# Fitting a minibinder to a carrier domain

How does a small protein hold a surface that is part oil and part acid? On this carrier domain-containing protein from Pseudomonadota, hydrophobic side chains lie beside aspartates and glutamates. A binder has to cover the former without stranding the latter away from water.

The target sequence: MSTQGLEVIYTAIDELNAQSDDAPIAKDPDTRLFGADGGIDSLALVNLVVALEQNIEDTLGKTVVLVHEDVMAMENNPFNTVATLAEYLNGVLAEA

The starting binder, 93 residues long: SRRRLRRDLLELREELIRELERRGYEEVIEVVREEVERELEKLDRYAGRYIRFIIIYIEYRRPSGEIVEVLLYVDRYGSALFKINGEVIFRRR

Computed backbone of the complex, before any changes:
């Protein structure tokens, strides 16, 4: 499994944690991002998505949109955990 | 805009409530109302922020043990959808 997606996520988490007064987001593959219990705040999720898109553009020169209606309609939502998001990002990054 | 997000979320809520009623999931409706209200309060609190989308996810355990999952999505581009138990029931692009 490529670690590129995981590294991008952890960088974005570090950036959010450095800017936030809220409880820090754990840098762990099992961290729940989306979900009733253990998921992060909805605004934190928006900020995480923006940070990811910006970091991908800054480091790889790629403009990506990670959240849109087609992604939300997917049978398996990639934003469940850090691990599922990392796998999704690995695919997005390999496509470019 | 924030006004579009508010309007679209409220419209989506009403469609979702109708569908929950049809499915006999009346007990989930109050949770939906509470979660939507919480998101609307965030829009007011962060009025100067650019908010691109709103996602609401609900996982409700019925007395029978059945889990009802609900997802609502609206964005600044006019897209909206909701899902019940992973199935897209309503979608507007």
């Amino acid at each position: 499994m490529s670690t590129q997606g995981l590294e991008v996520i952890y960088t974005a988490i570090d950036e959010l944690n450095a800017q936030s007064d809220d409880a820090p987001i754990a840098k762990d593959p099992d961290t729940r991002l989306f979900g009733a219990d253990g998921g992060i705040d909805s605004l934190a999720l928006v900020n995480l998505v923006v940070a990811l898109e910006q970091n991908i553009e800054d480091t790889l020169g790629k403009t990506v949109v990670l959240v849109h209606e087609d992604v939300m309609a997917m049978e398996n939502n990639p934003f469940n955990t850090v691990a599922t998001l990392a796998e999704y990002l690995n695919g997005v990054l390999a496509e470019a | 805009s924030r006004r579009r997000l508010r309007r679209d979320l409220l419209e989506l809520r009403e469609e979702l409530i109708r569908e929950l009623e049809r499915r006999g999931y009346e007990e989930v409706i109050e949770v939906v109302r509470e979660e939507v209200e919480r998101e609307l309060e965030k829009l007011d609190r962060y009025a100067g922020r650019y908010i691109r989308f709103i996602i609401i996810y609900i996982e409700y355990r019925r007395p029978s043990g059945e889990i009802v999952e609900v997802l609502l999505y609206v964005d600044r581009y006019g897209s909206a959808l909701f899902k019940i138990n992973g199935e897209v029931i309503f979608r507007r692009r």

All structures and outcomes here are a prediction model's view of the interface, not laboratory measurements. Each step makes substitutions in the binder and is compared with the reference, the best design so far.

## Val46 and Gln73

What comes of valine in place of Tyr46, in a loop, and glutamine in place of Tyr73, on the second strand? The pair is predicted to diminish binding sharply, so the starting design remains the reference.

Tyr46 rests on target Leu43, while Tyr73 lies across target Val67, His68, Glu69 and Met72. With both rings gone, no reliable binding pose emerges. Lost packing is a plausible cause, though either substitution could be responsible.

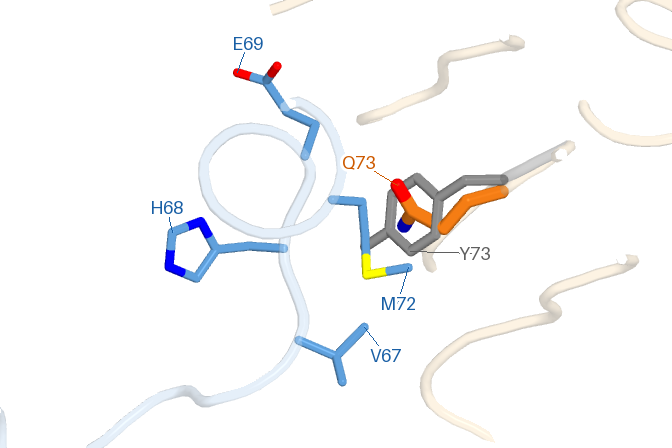
Glutamine in place of Tyr73 by target Val67, His68, Glu69 and Met72, with the old side chain gray, the new one orange and target residues blue. In every panel, a dashed line is a polar contact in that particular model; the description keeps to bonds found in a majority of the models.

## Gln49 and Phe73

How does the binder take glutamine in place of the loop residue Arg49, with phenylalanine in place of Tyr73? It is predicted to bind better, and becomes the reference.

Phe73 keeps the tyrosine's partners while shedding its hydroxyl. Position 49 loses its charge and goes from grazing target Asn47 to grazing target Leu43. These small shifts do not reveal which substitution matters.

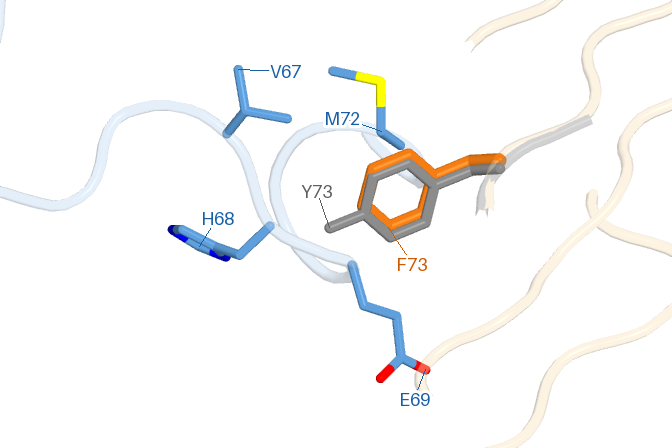
Phenylalanine in place of Tyr73, beside target Val67, His68, Glu69 and Met72.

## Arg73 and Arg83

What about arginine in place of both Phe73 and, on the third strand, Lys83? This is predicted to destabilize the complex severely, and the reference stands.

Lys83 donates hydrogen bonds to the backbone of target Met72 and Met74, something arginine could also do in principle. Position 73, however, trades a hydrophobic ring for a charge beside target Val67 and Met72. The variant has no dependable pose.

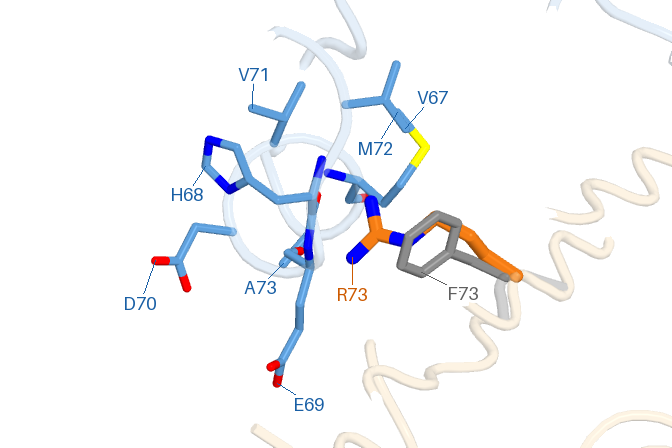
Arginine in place of Phe73, laid onto the reference's pose near target residues Val67 to Ala73.

## Pro52 and Met91

What follows from proline in place of Arg52, in a loop, and methionine in place of Arg91, on the fourth strand? Together they are predicted to boost binding, and both pass into the new reference.

Arg52 gives up a salt bridge with target Glu53, and the proline nestles against target Val46 and Val50. Met91 still leans on target Glu69 but loses arginine's salt bridges to it and Asp70. Binder Tyr50 also reaches target Val50, while Tyr57 exchanges a backbone hydrogen bond to target Ala36 for packing. The added hydrophobic contact may outweigh the lost charge pairs, but neither substitution is tested alone.

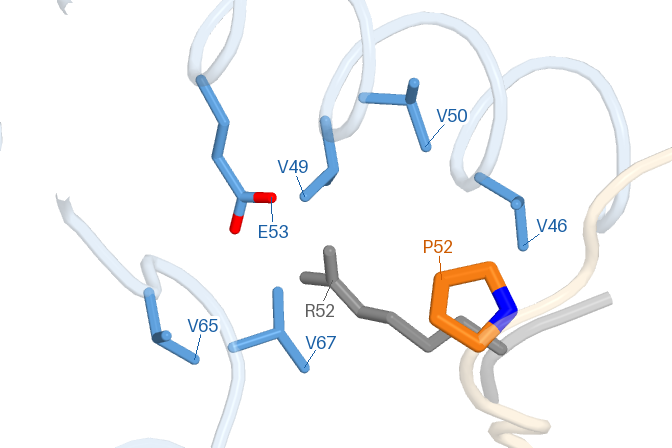
Proline in place of Arg52, with target Val46, Val49, Val50 and Glu53.

## Leu59 and Tyr73

Does anything change with leucine in place of Glu59, on the first strand, and tyrosine in place of Phe73? Predicted binding stays about level, and the reference is kept.

Glu59 only brushes target Ala36, and leucine finds no lasting partner. Tyr73 covers the same residues as phenylalanine. Either ring seems acceptable, which cautions against crediting the earlier gain to removal of the hydroxyl.

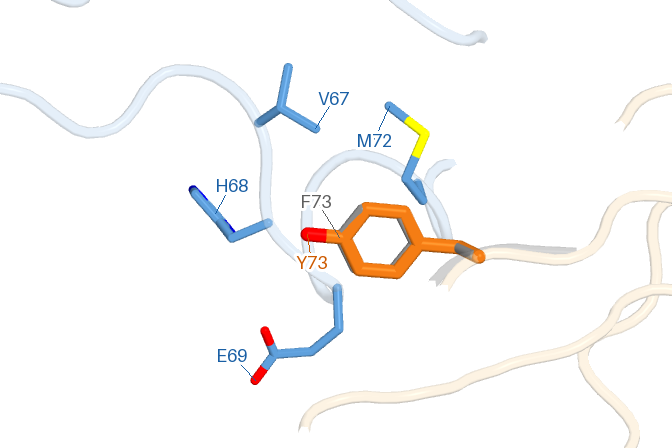
Tyrosine in place of Phe73, next to target Val67, His68, Glu69 and Met72.

## Met46 and Tyr93

Where do methionine in place of Tyr46 and tyrosine in place of the terminal Arg93 lead? The variant is predicted to bind far worse, and is dropped.

Met46 still touches target Leu43, but binder Ile51 loses its hold on that leucine. Tyr93 lies against target Glu69 without arginine's salt bridges to Glu69 and Asp70. With Arg91 already gone, those acids may miss their remaining positive partner, though looser packing on Leu43 could also explain the result.

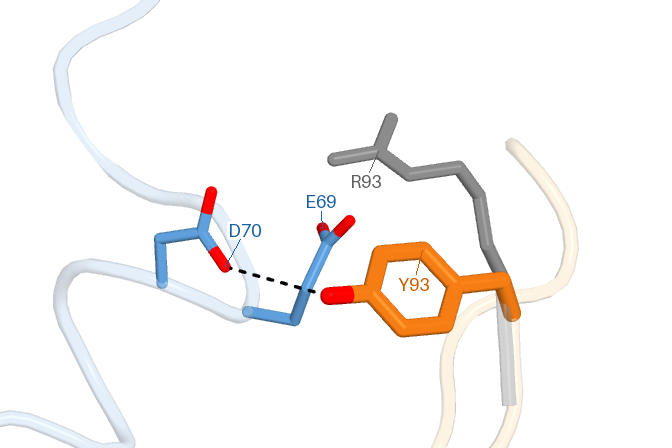
Tyrosine in place of Arg93, near target Glu69 and Asp70.

## Arg39

What does arginine in place of Glu39 do on the second helix? It is expected to hurt binding, so glutamate stays.

Both side chains hydrogen-bond to target Ser42, leaving the loss unexplained by contacts. One possibility is that a positive charge sits poorly beside the binder's own Lys42.

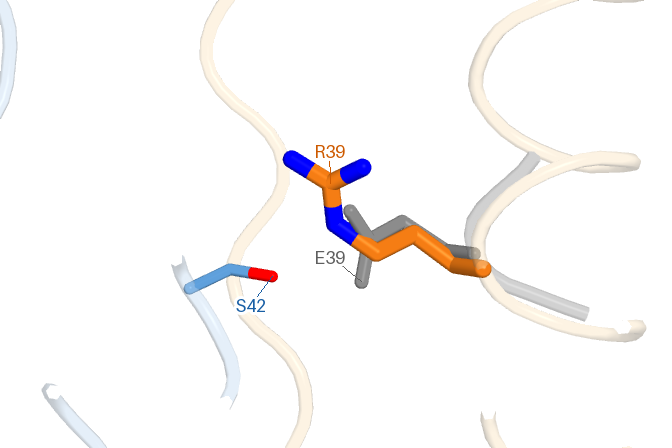
Arginine in place of Glu39, beside target Ser42.

## Arg83

How does arginine in place of Lys83 fare alone? Binding is predicted to be essentially unchanged, and the reference keeps lysine.

Arginine makes the same hydrogen bonds to the backbone of target Met72 and Met74, so either positive donor appears to serve. This points to Arg73 as the likelier problem when the two arginines were combined.

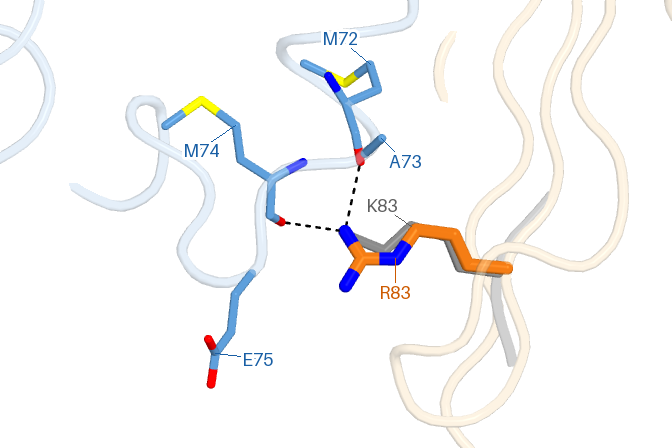
Arginine in place of Lys83, by target Met72, Ala73, Met74 and Glu75.

## Met73

And methionine in place of Phe73? This substitution is predicted to diminish binding, and is not kept.

Methionine retains target His68, Glu69 and Met72 but loses Val67. Being hydrophobic is apparently not enough here: a broad, rigid ring seems to span the patch better than a flexible chain.

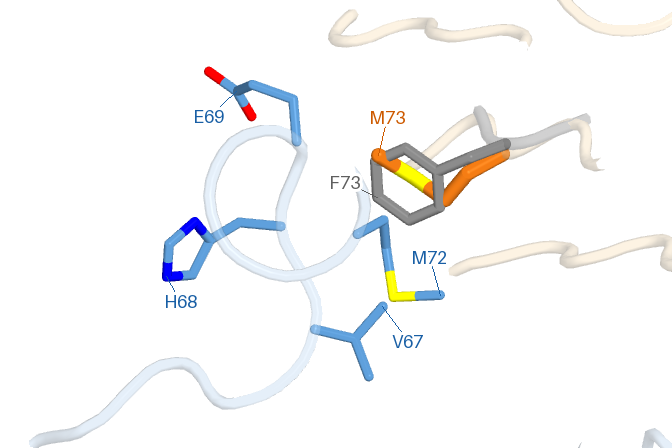
Methionine in place of Phe73, with target Val67, His68, Glu69 and Met72.

## Arg46 and Arg73

What happens with arginine in place of both Tyr46 and Phe73? Much worse binding is predicted, leaving the reference as it is.

No trustworthy pose is found. The rings covering target Leu43 and the Val67–Met72 patch both become charges, which are costly to bury. That probably accounts for the loss, though the two effects cannot be separated.

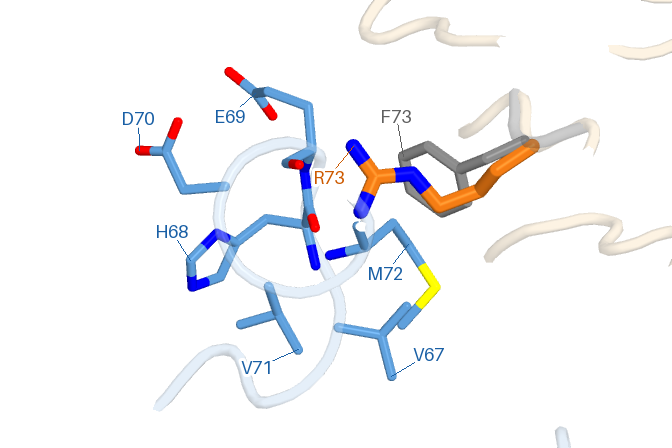
Arginine in place of Phe73, overlaid on the reference's pose alongside target residues Val67 to Met72.

## Val55

What is the effect of valine in place of Ile55, on the first strand? It is expected neither to help nor to hurt much, and the reference holds.

Isoleucine touches target Phe34 and Met72, whereas valine, a carbon shorter, reaches only Phe34. Contact with Met72 from this position looks dispensable.

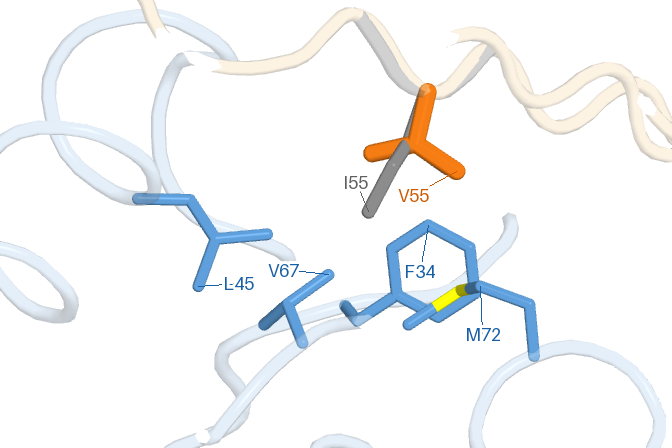
Valine in place of Ile55, among target Phe34, Leu45, Val67 and Met72.

## His39 and Asn73

How do histidine in place of Glu39 and asparagine in place of Phe73 work out? They are predicted to destabilize the complex greatly, and neither is adopted.

His39 keeps the hydrogen bond to target Ser42 and packs against it, though binder Lys42 loses its own bond to that serine. Small, polar Asn73 retains only Met72 of the ring's partners. Binder Ile51 and Tyr57 also slip off target Leu43 and Ala36. The missing ring is a likely contributor, but histidine may share the blame.

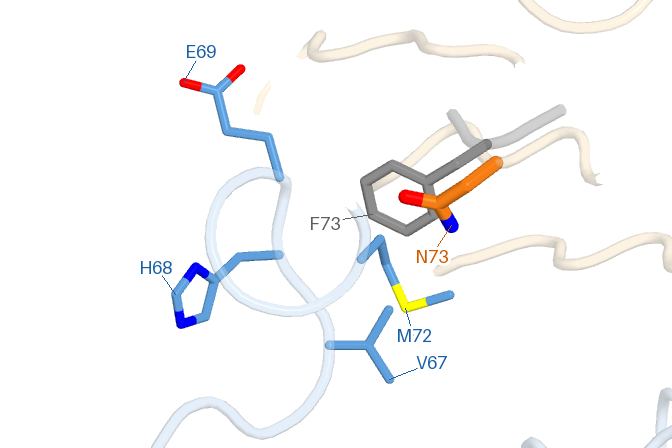
Asparagine in place of Phe73, near target Val67, His68, Glu69 and Met72.

## Ala55

What results from alanine in place of Ile55? The substitution is predicted to stabilize the complex, making this the new reference.

Alanine keeps target Phe34 and lets go of Met72, which binder Leu71 now contacts. Valine also lets go of Met72, but brings neither that new contact nor a predicted gain. Perhaps only the smaller, unbranched side chain leaves its neighbors room to settle.

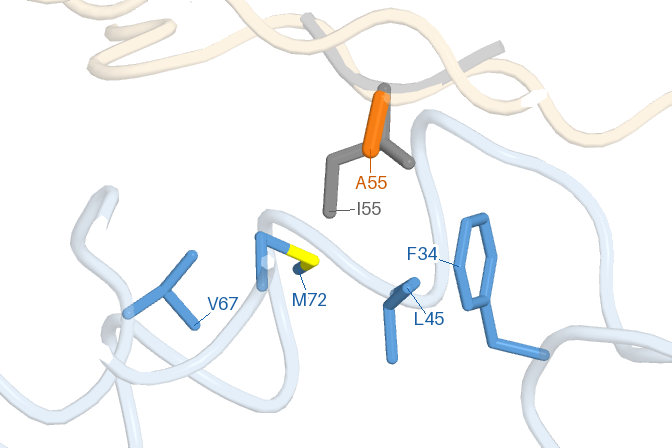
Alanine in place of Ile55, among target Phe34, Leu45, Val67 and Met72.

## Met53 and Leu55

What about methionine in place of Phe53 and leucine in place of Ala55, both on the first strand? This design is predicted to bind far worse, so the reference is retained.

Phe53 spans target Val46, Val49 and Val67, and methionine misses Val46. Leu55 regains target Met72, while binder Lys42 loses its packing on target Leu43. The lost ring, crowding at position 55 or both could be at work.

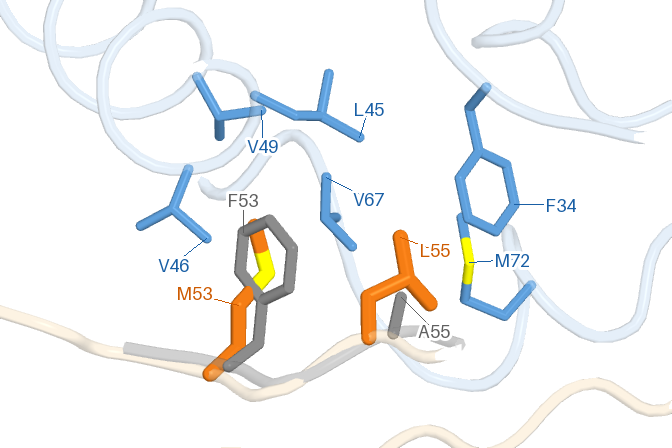
Methionine in place of Phe53 and leucine in place of Ala55, facing target Phe34, Val46, Val49, Val67 and Met72.

## Arg88

How does the fourth strand respond to arginine in place of Val88? Weaker binding is predicted, and valine remains.

Valine sits against target Ala73, which arginine scarcely reaches. A compact hydrophobic group probably suits that methyl better than a long, charged chain.

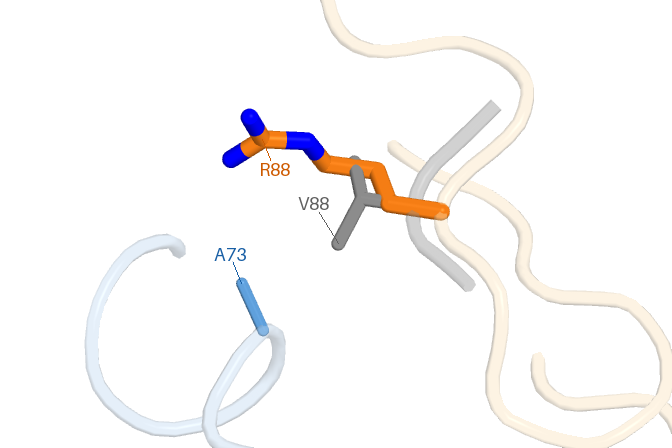
Arginine in place of Val88, beside target Ala73.

## Ser57

What does serine in place of Tyr57 bring to the first strand? Predicted binding holds about steady, and the reference is unchanged.

Serine still contacts target Phe34 and Gly35, and swaps packing on Ala36 for a hydrogen bond to its backbone. Binder Glu59 now packs against that alanine too. These replacements may offset the missing ring.

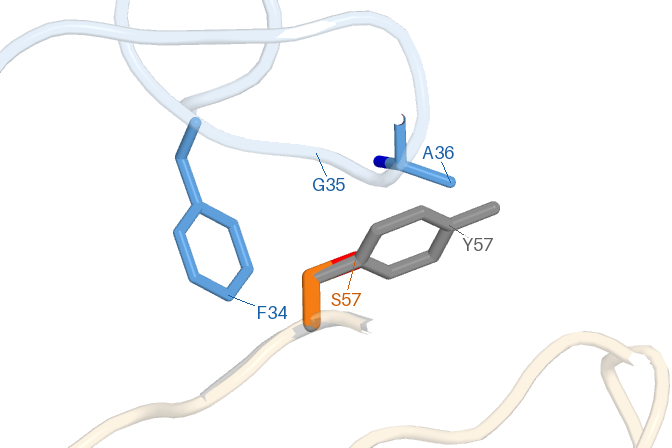
Serine in place of Tyr57, by target Phe34, Gly35 and Ala36.

## The resulting design

The best design overall is the reference established with Ala55, which also carries Gln49, Pro52, Phe73 and Met91. It is predicted to bind far better than the starting binder, with a confidently modelled interface.

Its sequence: SRRRLRRDLLELREELIRELERRGYEEVIEVVREEVERELEKLDRYAGQYIPFIAIYIEYRRPSGEIVEVLLFVDRYGSALFKINGEVIFMRR

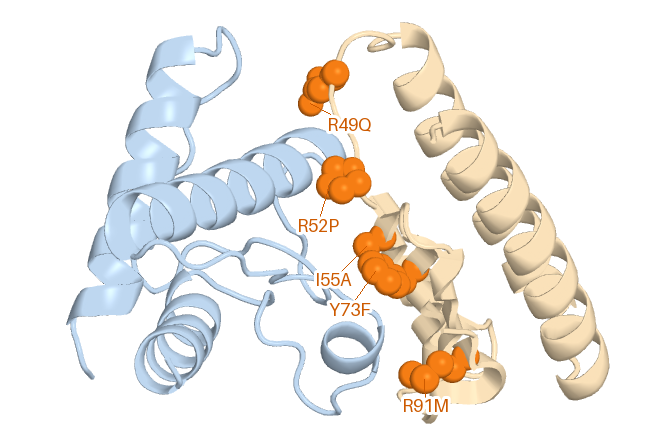
The whole final complex, with the target pale blue, the binder pale orange and side chains that differ from the start as orange spheres.

## What this target wants

The predictions favor an aromatic ring, phenylalanine or tyrosine, at binder position 73, over target Val67 to Met72. Methionine does worse there, and every variant with a polar or charged replacement does far worse, always alongside a second substitution. Next to target Phe34, position 55 does best as alanine, while position 57 accepts tyrosine or serine.

The modelled hydrophobic contact continues with binder Tyr46 on target Leu43, and Pro52 and Phe53 on the target's valines. These look worth keeping, though each was changed only as part of a pair. Position 88 favors compact valine against target Ala73.

Among the polar contacts, the predictions favor glutamate at binder position 39 for target Ser42, and lysine or arginine at 83 for the target backbone. Keeping Arg93 beside target Glu69 and Asp70 also seems prudent. They disfavor adding positive charge just because the target is acidic: arginine at 39 or 88 is expected to hurt, and a charge at 73, where the target's hydrophobic side chains need cover, looks especially worth avoiding.